Designing a minibinder for a Corynebacterium DNA methylase

This site on a DNA methylase from Corynebacterium mixes oily side chains with charged helices and loops. A binder faces the problem of covering the hydrophobic parts without crowding them or cutting nearby charges off from water. All the structures here are computer models, and the outcomes are predictions drawn from them rather than measurements.

The target sequence: MLFDATVIPRKPHQVMPGVVHLPAFFTSDEQREIIEQARELARSVADTPVAMRQPRVGKGQMDAWMLSLGWFWATNPYRMLQEVDGYQVPPVPENFQRIAGEVMDRAREIDPRVGETPRVETALVNFYPPGKGMGMHVDAEEESENAVVSLSFGQDCVFRIEGHDILLMSGDALVFGGPARRARHGVLGAKKGTSALLEGRLNITMRQMEK

The starting 72-residue minibinder: NDDEEEGENGGSYAIRRALKHQVRLARAAIRFLEGINDEDEDDDEDDDDDMSEEELEAELEALQAILRSLHQ

Folding the sequences together gives this model.
Amino acid sequence: MLFDATVIPRKPHQVMPGVVHLPAFFTSDEQREIIEQARELARSVADTPVAMRQPRVGKGQMDAWMLSLGWFWATNPYRMLQEVDGYQVPPVPENFQRIAGEVMDRAREIDPRVGETPRVETALVNFYPPGKGMGMHVDAEEESENAVVSLSFGQDCVFRIEGHDILLMSGDALVFGGPARRARHGVLGAKKGTSALLEGRLNITMRQMEK
Amino acid sequence: NDDEEEGENGGSYAIRRALKHQVRLARAAIRFLEGINDEDEDDDEDDDDDMSEEELEAELEALQAILRSLHQ
């Protein structure tokens, strides 16, 4: 083999029906801008009930730090809220809808089963410290069946959806919609030393809430 | 084995391990929010091994106070 397998070009592709991976969707400058936008949003609600936090699940806590935009994802019990203790959830920034549109346009060229562009009514900004991930789960709290648009920044990770493993690198976009909208998925831990941009992994998932 | 000492020692080590875990996660969140990429942070884990449960609790509380102050 003339090339190491790790240097095989990554290209936009259908992972399974309704799942599209768009490697290197964002330029380095766009990645830096989005990461800083996430920091500013998180700082803007520090010391409030809607601050970036490690959600409690059962009697434990997630390793990831999560900031809710538009709608607050609460646990124990699972529910979506527009305010918490009188504090408004930060709104979804306007540029997220444009990004979702651009990602979905590219994704539909590869697999039209991803469906319509979601109205970005909520987003989760998840910071994963180095080595940390999230167990397998289903996104069930939104009534809409429109696609989820997922953006990845910082350290590499392996994203598992149904029986498929996808290497996500900084600047990648991933879409799951249509037949895959309710697929089980999870994230293996962020790989230390794989990003000069961020120590850890930042994920932004954009979703439509209502039908 | 029915050893009460194992239960006590296991409980103490488990509490300290949980505290060290949370301290590390809080430090990572602070670095993220401040825009610091410090990949030479591995020495922090060795220092945490020398800390008592009370010292780890105080460290975690201090880190949480820093997180609250970053809204400025």

Each design edits the best binder so far, called the reference, which at first is the starting sequence.

1. Would the Ala28→Met variant bind better or worse than the reference? Far worse, by prediction. Ala28, on the binder's first helix, rests against the target's Phe127 and Pro129, and with methionine there the binder cannot be placed reliably. The longer side chain probably lacks room, and alanine stays.

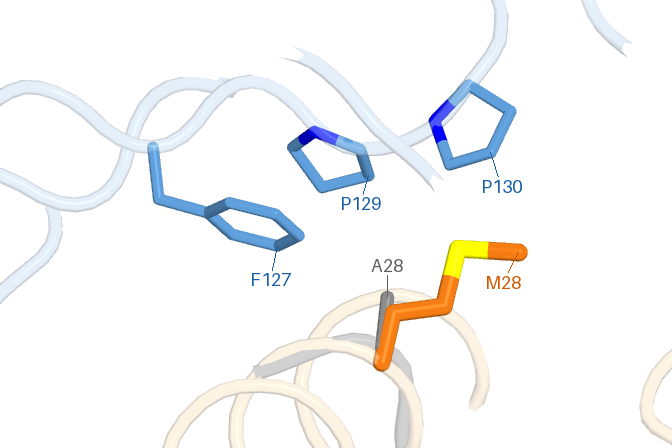
Ala28→Met, with the old side chain in gray, the new one in orange and the target's Phe127, Pro129 and Pro130 in blue. The close-ups each come from a single predicted structure, whose polar contacts are dashed; the text counts only contacts that most of the models share.

2. What does Ala29→Phe do to binding? Predicted binding improves. Ala29, next along the helix, touches only the target's Trp65, while phenylalanine also reaches Met52 and Phe127. The ring seems to fill a hydrophobic space, outweighing losses elsewhere: binder Leu25 gives up a backbone hydrogen bond to Trp65, and binder Phe32 its contact with Met52. This design becomes the reference.

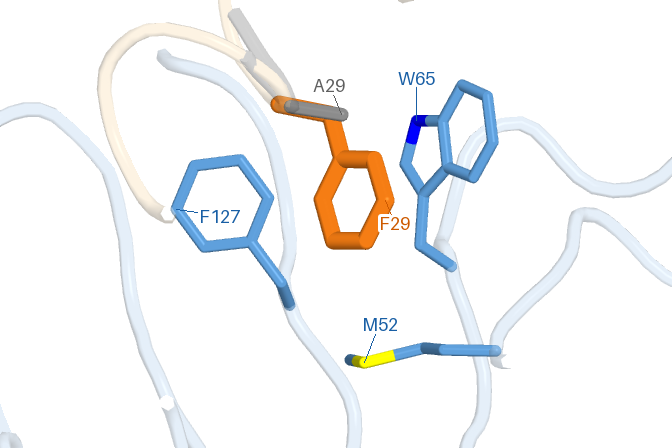
Ala29→Phe with the target's Met52, Trp65 and Phe127.

3. Is it true that Phe29→Trp would boost affinity? No, predicted affinity goes down. Tryptophan meets the same target residues, Met52, Trp65 and Phe127, but the binder's Gln22, Leu67 and Arg68 lose their respective contacts with the target's Gln54, Trp65 and Asp47. The larger ring may wedge the proteins apart, and phenylalanine stays.

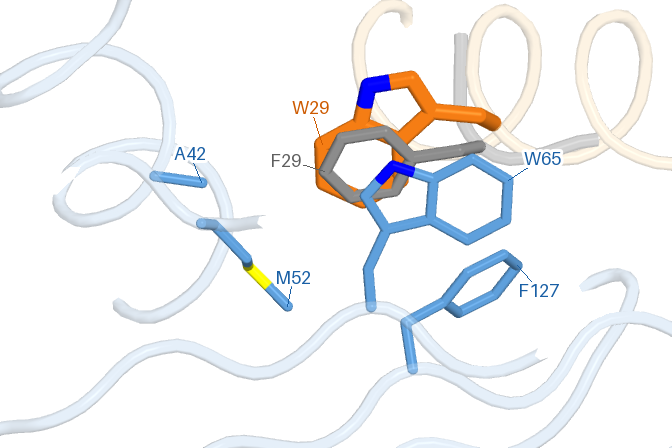
Phe29→Trp with the target's Ala42, Met52, Trp65 and Phe127.

4. Would a design with Ala28→Arg, Phe29→Tyr and Arg31→Ala bind the target more or less tightly than the reference? Far less tightly, by prediction, so the reference stands. Arg28 touches the target's Pro130 as well as Pro129, Tyr29 keeps phenylalanine's partners, and Ala31 gives up a faint contact with the target's Glu199. These contacts hardly explain so large a drop, though burying a charge or a hydroxyl could be costly.

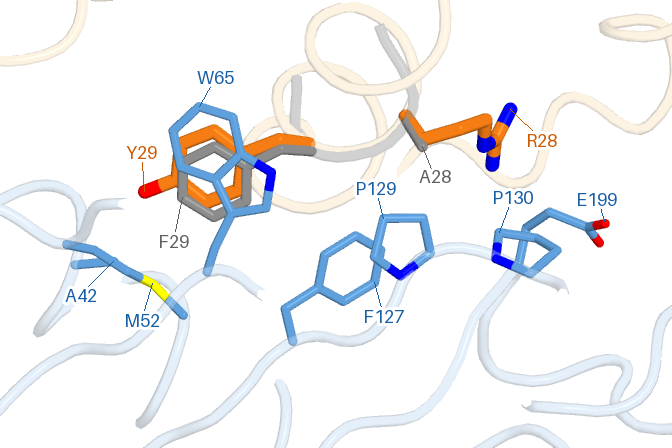
Phe29→Tyr and Ala28→Arg with target residues including Met52, Trp65, Phe127 and Pro129.

5. How does Asn37→Arg affect binding? Predicted binding is essentially unchanged. In the loop after the binder's first helix, Asn37 hydrogen-bonds to the backbone of the target's Ala196 and Glu199 and lies against Leu198. Arginine only leans on Ala196. Those hydrogen bonds may be worth little more than bonds to water, but with no gain, asparagine stays.

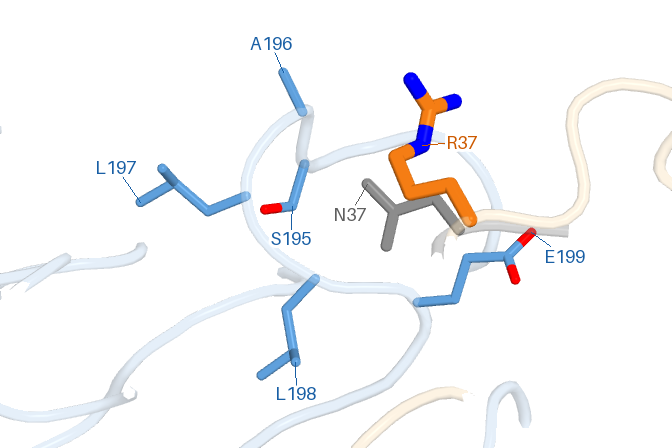
Asn37→Arg beside the target's Ser195 through Glu199.

6. Is it true that His21→Asn, Gln22→Lys and Phe29→Val would raise affinity? No, predicted affinity falls sharply, and the edits are dropped. In the reference, binder His21 and Gln22 hydrogen-bond to the target's Asp63 and Gln54, while Phe29 sits among hydrophobic residues. The variant finds no dependable position, perhaps because polar and oily contacts along the first helix are disturbed at once.

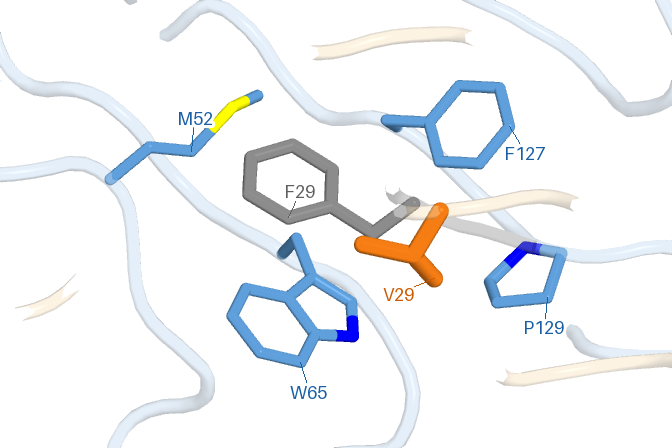
Phe29→Val with the target's Met52, Trp65, Phe127 and Pro129.

7. Would the His71→Gly variant bind better or worse? Neither; it is predicted to bind about the same. His71, at the end of the binder's third helix, lies against the target's Ala46, whereas glycine only grazes Ala46 and Arg43. The histidine ring apparently adds little. The reference is unchanged.

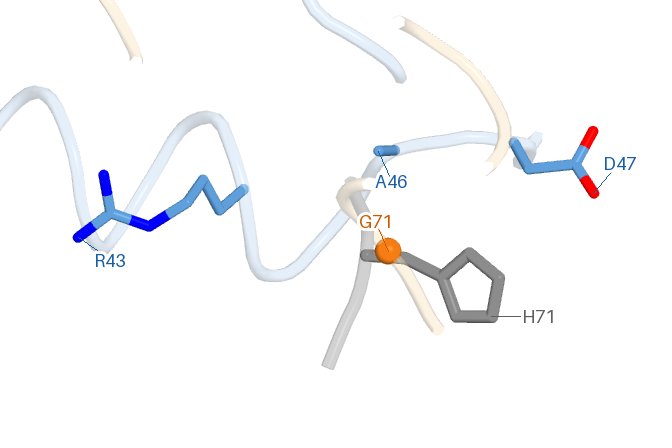
His71→Gly with the target's Arg43, Ala46 and Asp47.

8. What happens to binding with Leu25→Phe, Glu41→Ile and Arg68→Glu? It is predicted to weaken, and none is kept. Leu25 contacts the target's Asp63, Pro129 and Lys132; phenylalanine trades Lys132 for Gln54, Ala64 and Trp65, with a backbone hydrogen bond to the last. However, the binder's His21 and Gln22 lose their hydrogen bonds, and its Phe29 leaves the target's Phe127. Ile41 removes a like-charge pairing with the target's Glu199, while Glu68 creates one with its Asp47. Crowding, repulsion or both could be responsible.

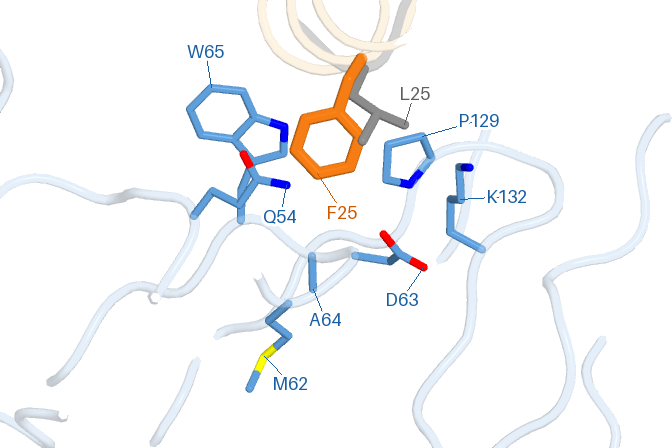
Leu25→Phe with target residues including Gln54, Asp63, Trp65 and Pro129.

9. Is it true that Asp38→Thr, Glu41→Tyr and Leu70→Val would increase affinity? No, predicted affinity stays level, and the reference holds. In the binder's loop, Thr38 keeps the backbone hydrogen bond to the target's Glu199 and adds another, while Tyr41 removes a negative charge near it. On the third helix, Val70 settles against the target's Arg43, which leucine only brushed. These changes look favorable, so the contacts leave the flat result unexplained.

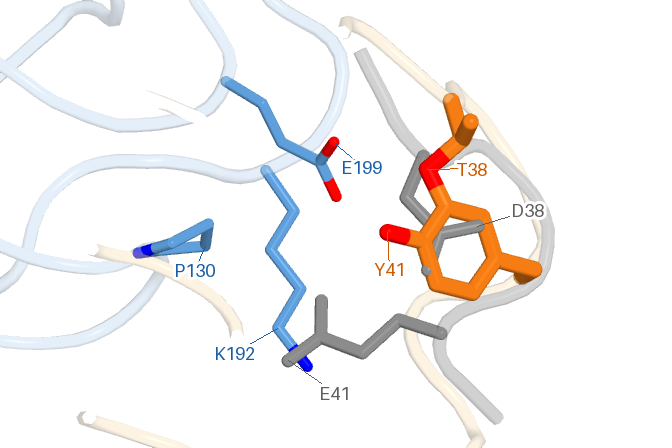
Glu41→Tyr and Asp38→Thr with the target's Pro130, Lys192 and Glu199.

10. Would a design with Leu25→His, Ala28→Asp and Phe29→Val bind better or worse? Far worse, according to the prediction, and it is set aside. The original residues cover the target's surface from Pro129 to Trp65, and the variant yields no trustworthy complex. Polar side chains and a smaller residue 29 plausibly suit this oily patch poorly, though their effects cannot be separated.

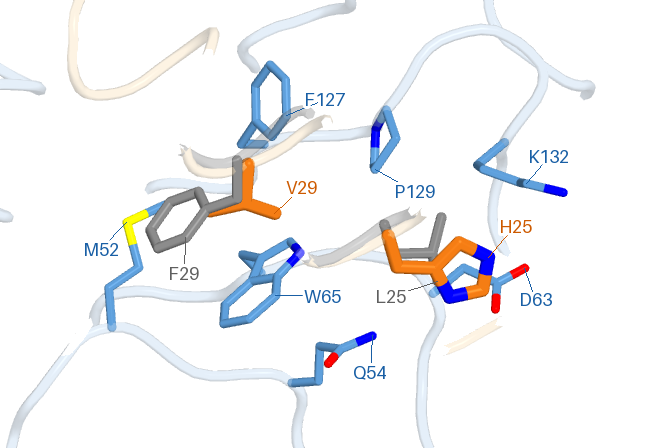
Leu25→His and Phe29→Val, laid onto the earlier design's pose, with target residues including Asp63, Trp65, Phe127 and Pro129.

11. How does binding respond to Ala28→Ile, Phe32→Ile and Asp38→Ala? Predicted binding is badly impaired, so the reference remains. There, Ala28 touches the target's Pro129, Phe32 nestles among its Arg39, Phe127, Leu198 and Leu202, and Asp38 makes a backbone hydrogen bond with its Glu199. The variant's placement is uncertain. Added bulk at 28 and the missing ring at 32 are both reasonable suspects.

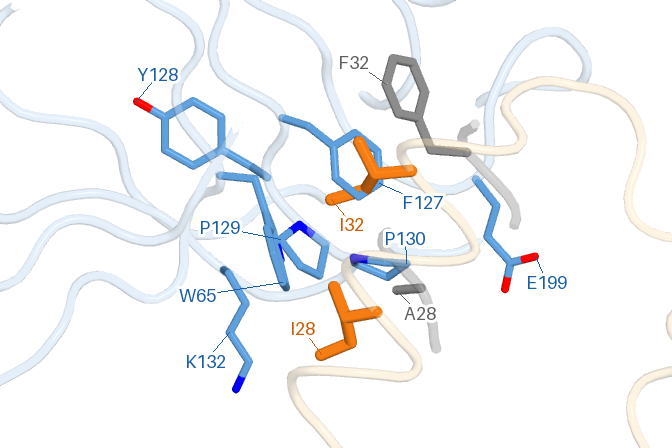
Phe32→Ile and Ala28→Ile, laid onto the earlier design's pose, with target residues including Phe127, Pro129 and Glu199.

12. Is it true that Glu39→Leu, Leu67→Phe and His71→Phe would boost affinity? No, computed affinity drops steeply, and the edits are discarded. Loop residue 39 merely shifts a glancing contact from the target's Glu199 to Ser195. On the third helix, residue 67 leaves the target's Trp65 for Ala46, and residue 71 touches its Arg43 as well as Ala46. Losing the Trp65 contact may matter, since alanine offers much less hydrophobic surface.

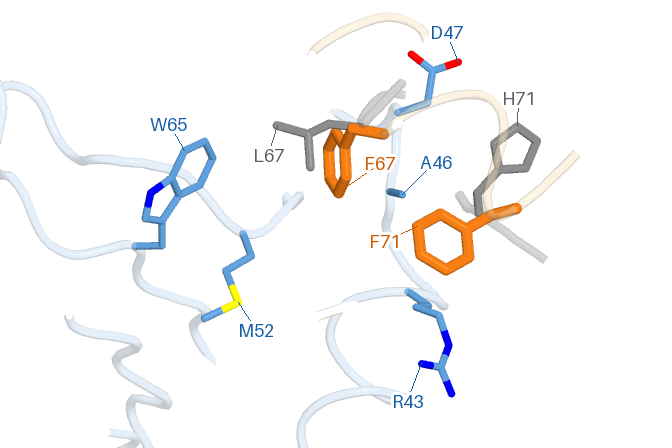
His71→Phe and Leu67→Phe with target residues including Arg43, Ala46 and Trp65.

13. Would the variant with His21→Gln, Phe29→Val and Ala65→Glu bind better or worse? Far worse is the prediction, and the reference stands. Binder Ala65 has no lasting target contact, but His21 bonds to the target's Asp63 and Phe29 meets its Met52, Trp65 and Phe127. As with the earlier Val29 designs, no reliable arrangement emerges. Valine may be too small, although it is never tested alone.

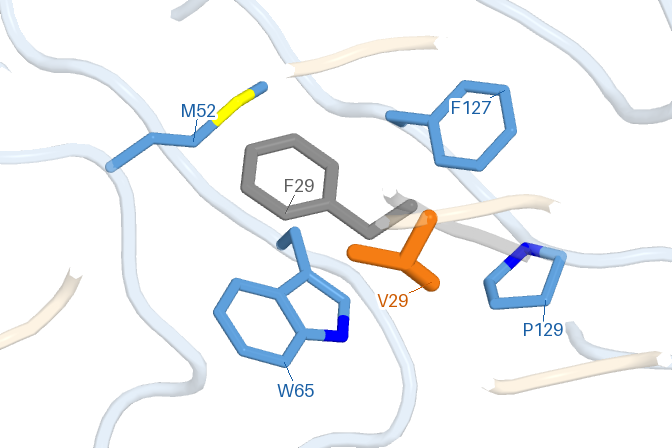
Phe29→Val beside the target's Met52, Trp65, Phe127 and Pro129.

14. What is the effect of Leu67→Ile on binding? Predicted binding stays about the same. Both isomers rest on the target's Trp65, and their similar size and oiliness probably make them interchangeable. Binder Glu41 also moves away from the target's Glu199, without evident benefit. The reference keeps leucine.

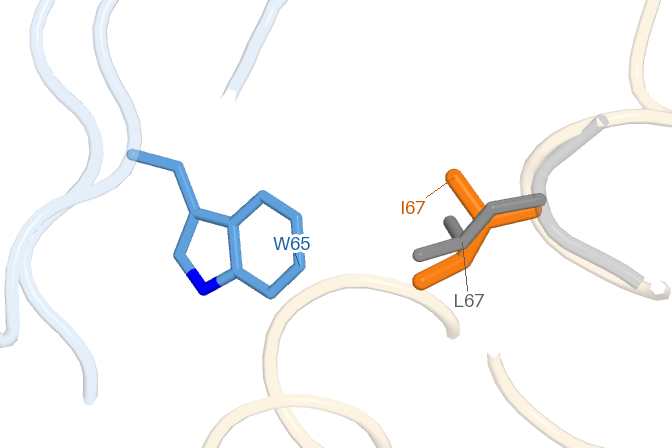
Leu67→Ile with the target's Trp65.

15. Is it true that Phe32→Val, Arg68→Asn and His71→Gln would raise affinity? No, predicted affinity is much lower, and none is kept. The model cannot settle where this variant sits. Valine probably cannot span the target's Phe127, Leu198 and Leu202 as Phe32 does, and Asn68 removes a positive charge beside its Asp47. His71, against the target's Ala46, is a weaker suspect because glycine is tolerated there.

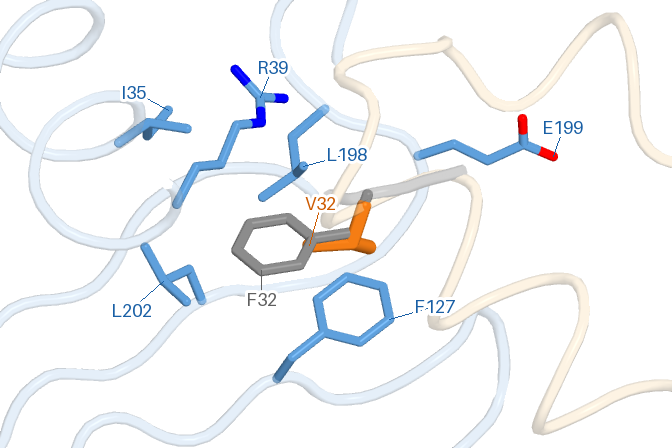
Phe32→Val, laid onto the earlier design's pose, with target residues including Arg39, Phe127, Leu198 and Leu202.

16. Would a design with Leu67→Ile, Leu70→Phe and His71→Gly bind better or worse? Better, by prediction, and it becomes the reference. Ile67 stays on the target's Trp65, Phe70 lies against its Arg43 where leucine only brushed it, and Gly71 loosens the contact with its Ala46. Binder Phe32 regains the target's Met52, while binder Phe29 loses Phe127. The edits at 67 and 71 are each neutral alone, which points to Phe70 or to the combination. An aromatic ring can pair favorably with arginine, which could explain why the Val70 design shows no such gain.

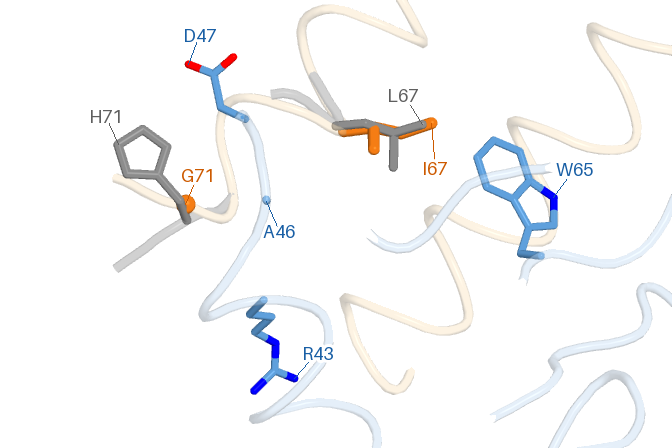
Leu67→Ile and His71→Gly with the target's Arg43, Ala46, Asp47 and Trp65.

The best design overall carries Ala29→Phe, Leu67→Ile, Leu70→Phe and His71→Gly. It is predicted to bind far better than the start, and its interface is modelled with confidence.

Its sequence: NDDEEEGENGGSYAIRRALKHQVRLARAFIRFLEGINDEDEDDDEDDDDDMSEEELEAELEALQAIIRSFGQ

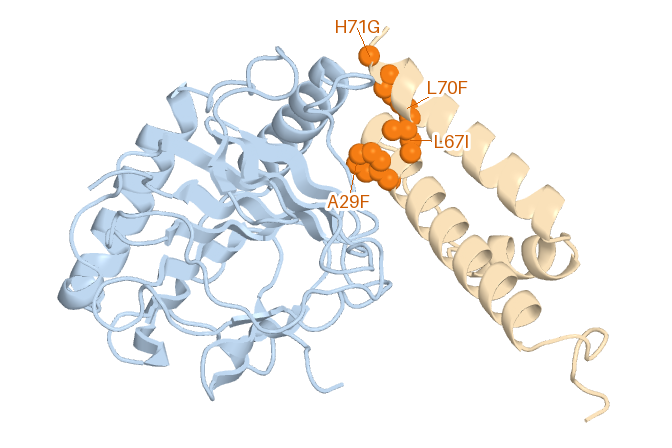
The whole final complex, with the target in pale blue, the binder in pale orange and side chains that differ from the start as orange spheres.

The predictions favor a first helix whose hydrophobic side chains are closely sized to the target. Binder position 28 suits a small alanine against the target's Pro129. Position 29 suits phenylalanine against the target's Met52 and Trp65, where it beats both alanine and tryptophan. The binder's Leu25, Phe32 and hydrogen-bonding His21 and Gln22 also seem worth keeping, though that evidence comes from combined edits.

On the third helix, the predictions favor leucine or isoleucine at 67 against the target's Trp65 and, more tentatively, arginine at 68 beside its Asp47 and phenylalanine at 70 against its Arg43. The loop around binder positions 37 to 41 appears forgiving, and position 71 can do without a side chain. The changes to avoid, on these predictions, are bulk or charge at 28, smaller replacements for the rings at 29 and 32, an oversized ring at 29, and probably an acid facing the target's Asp47.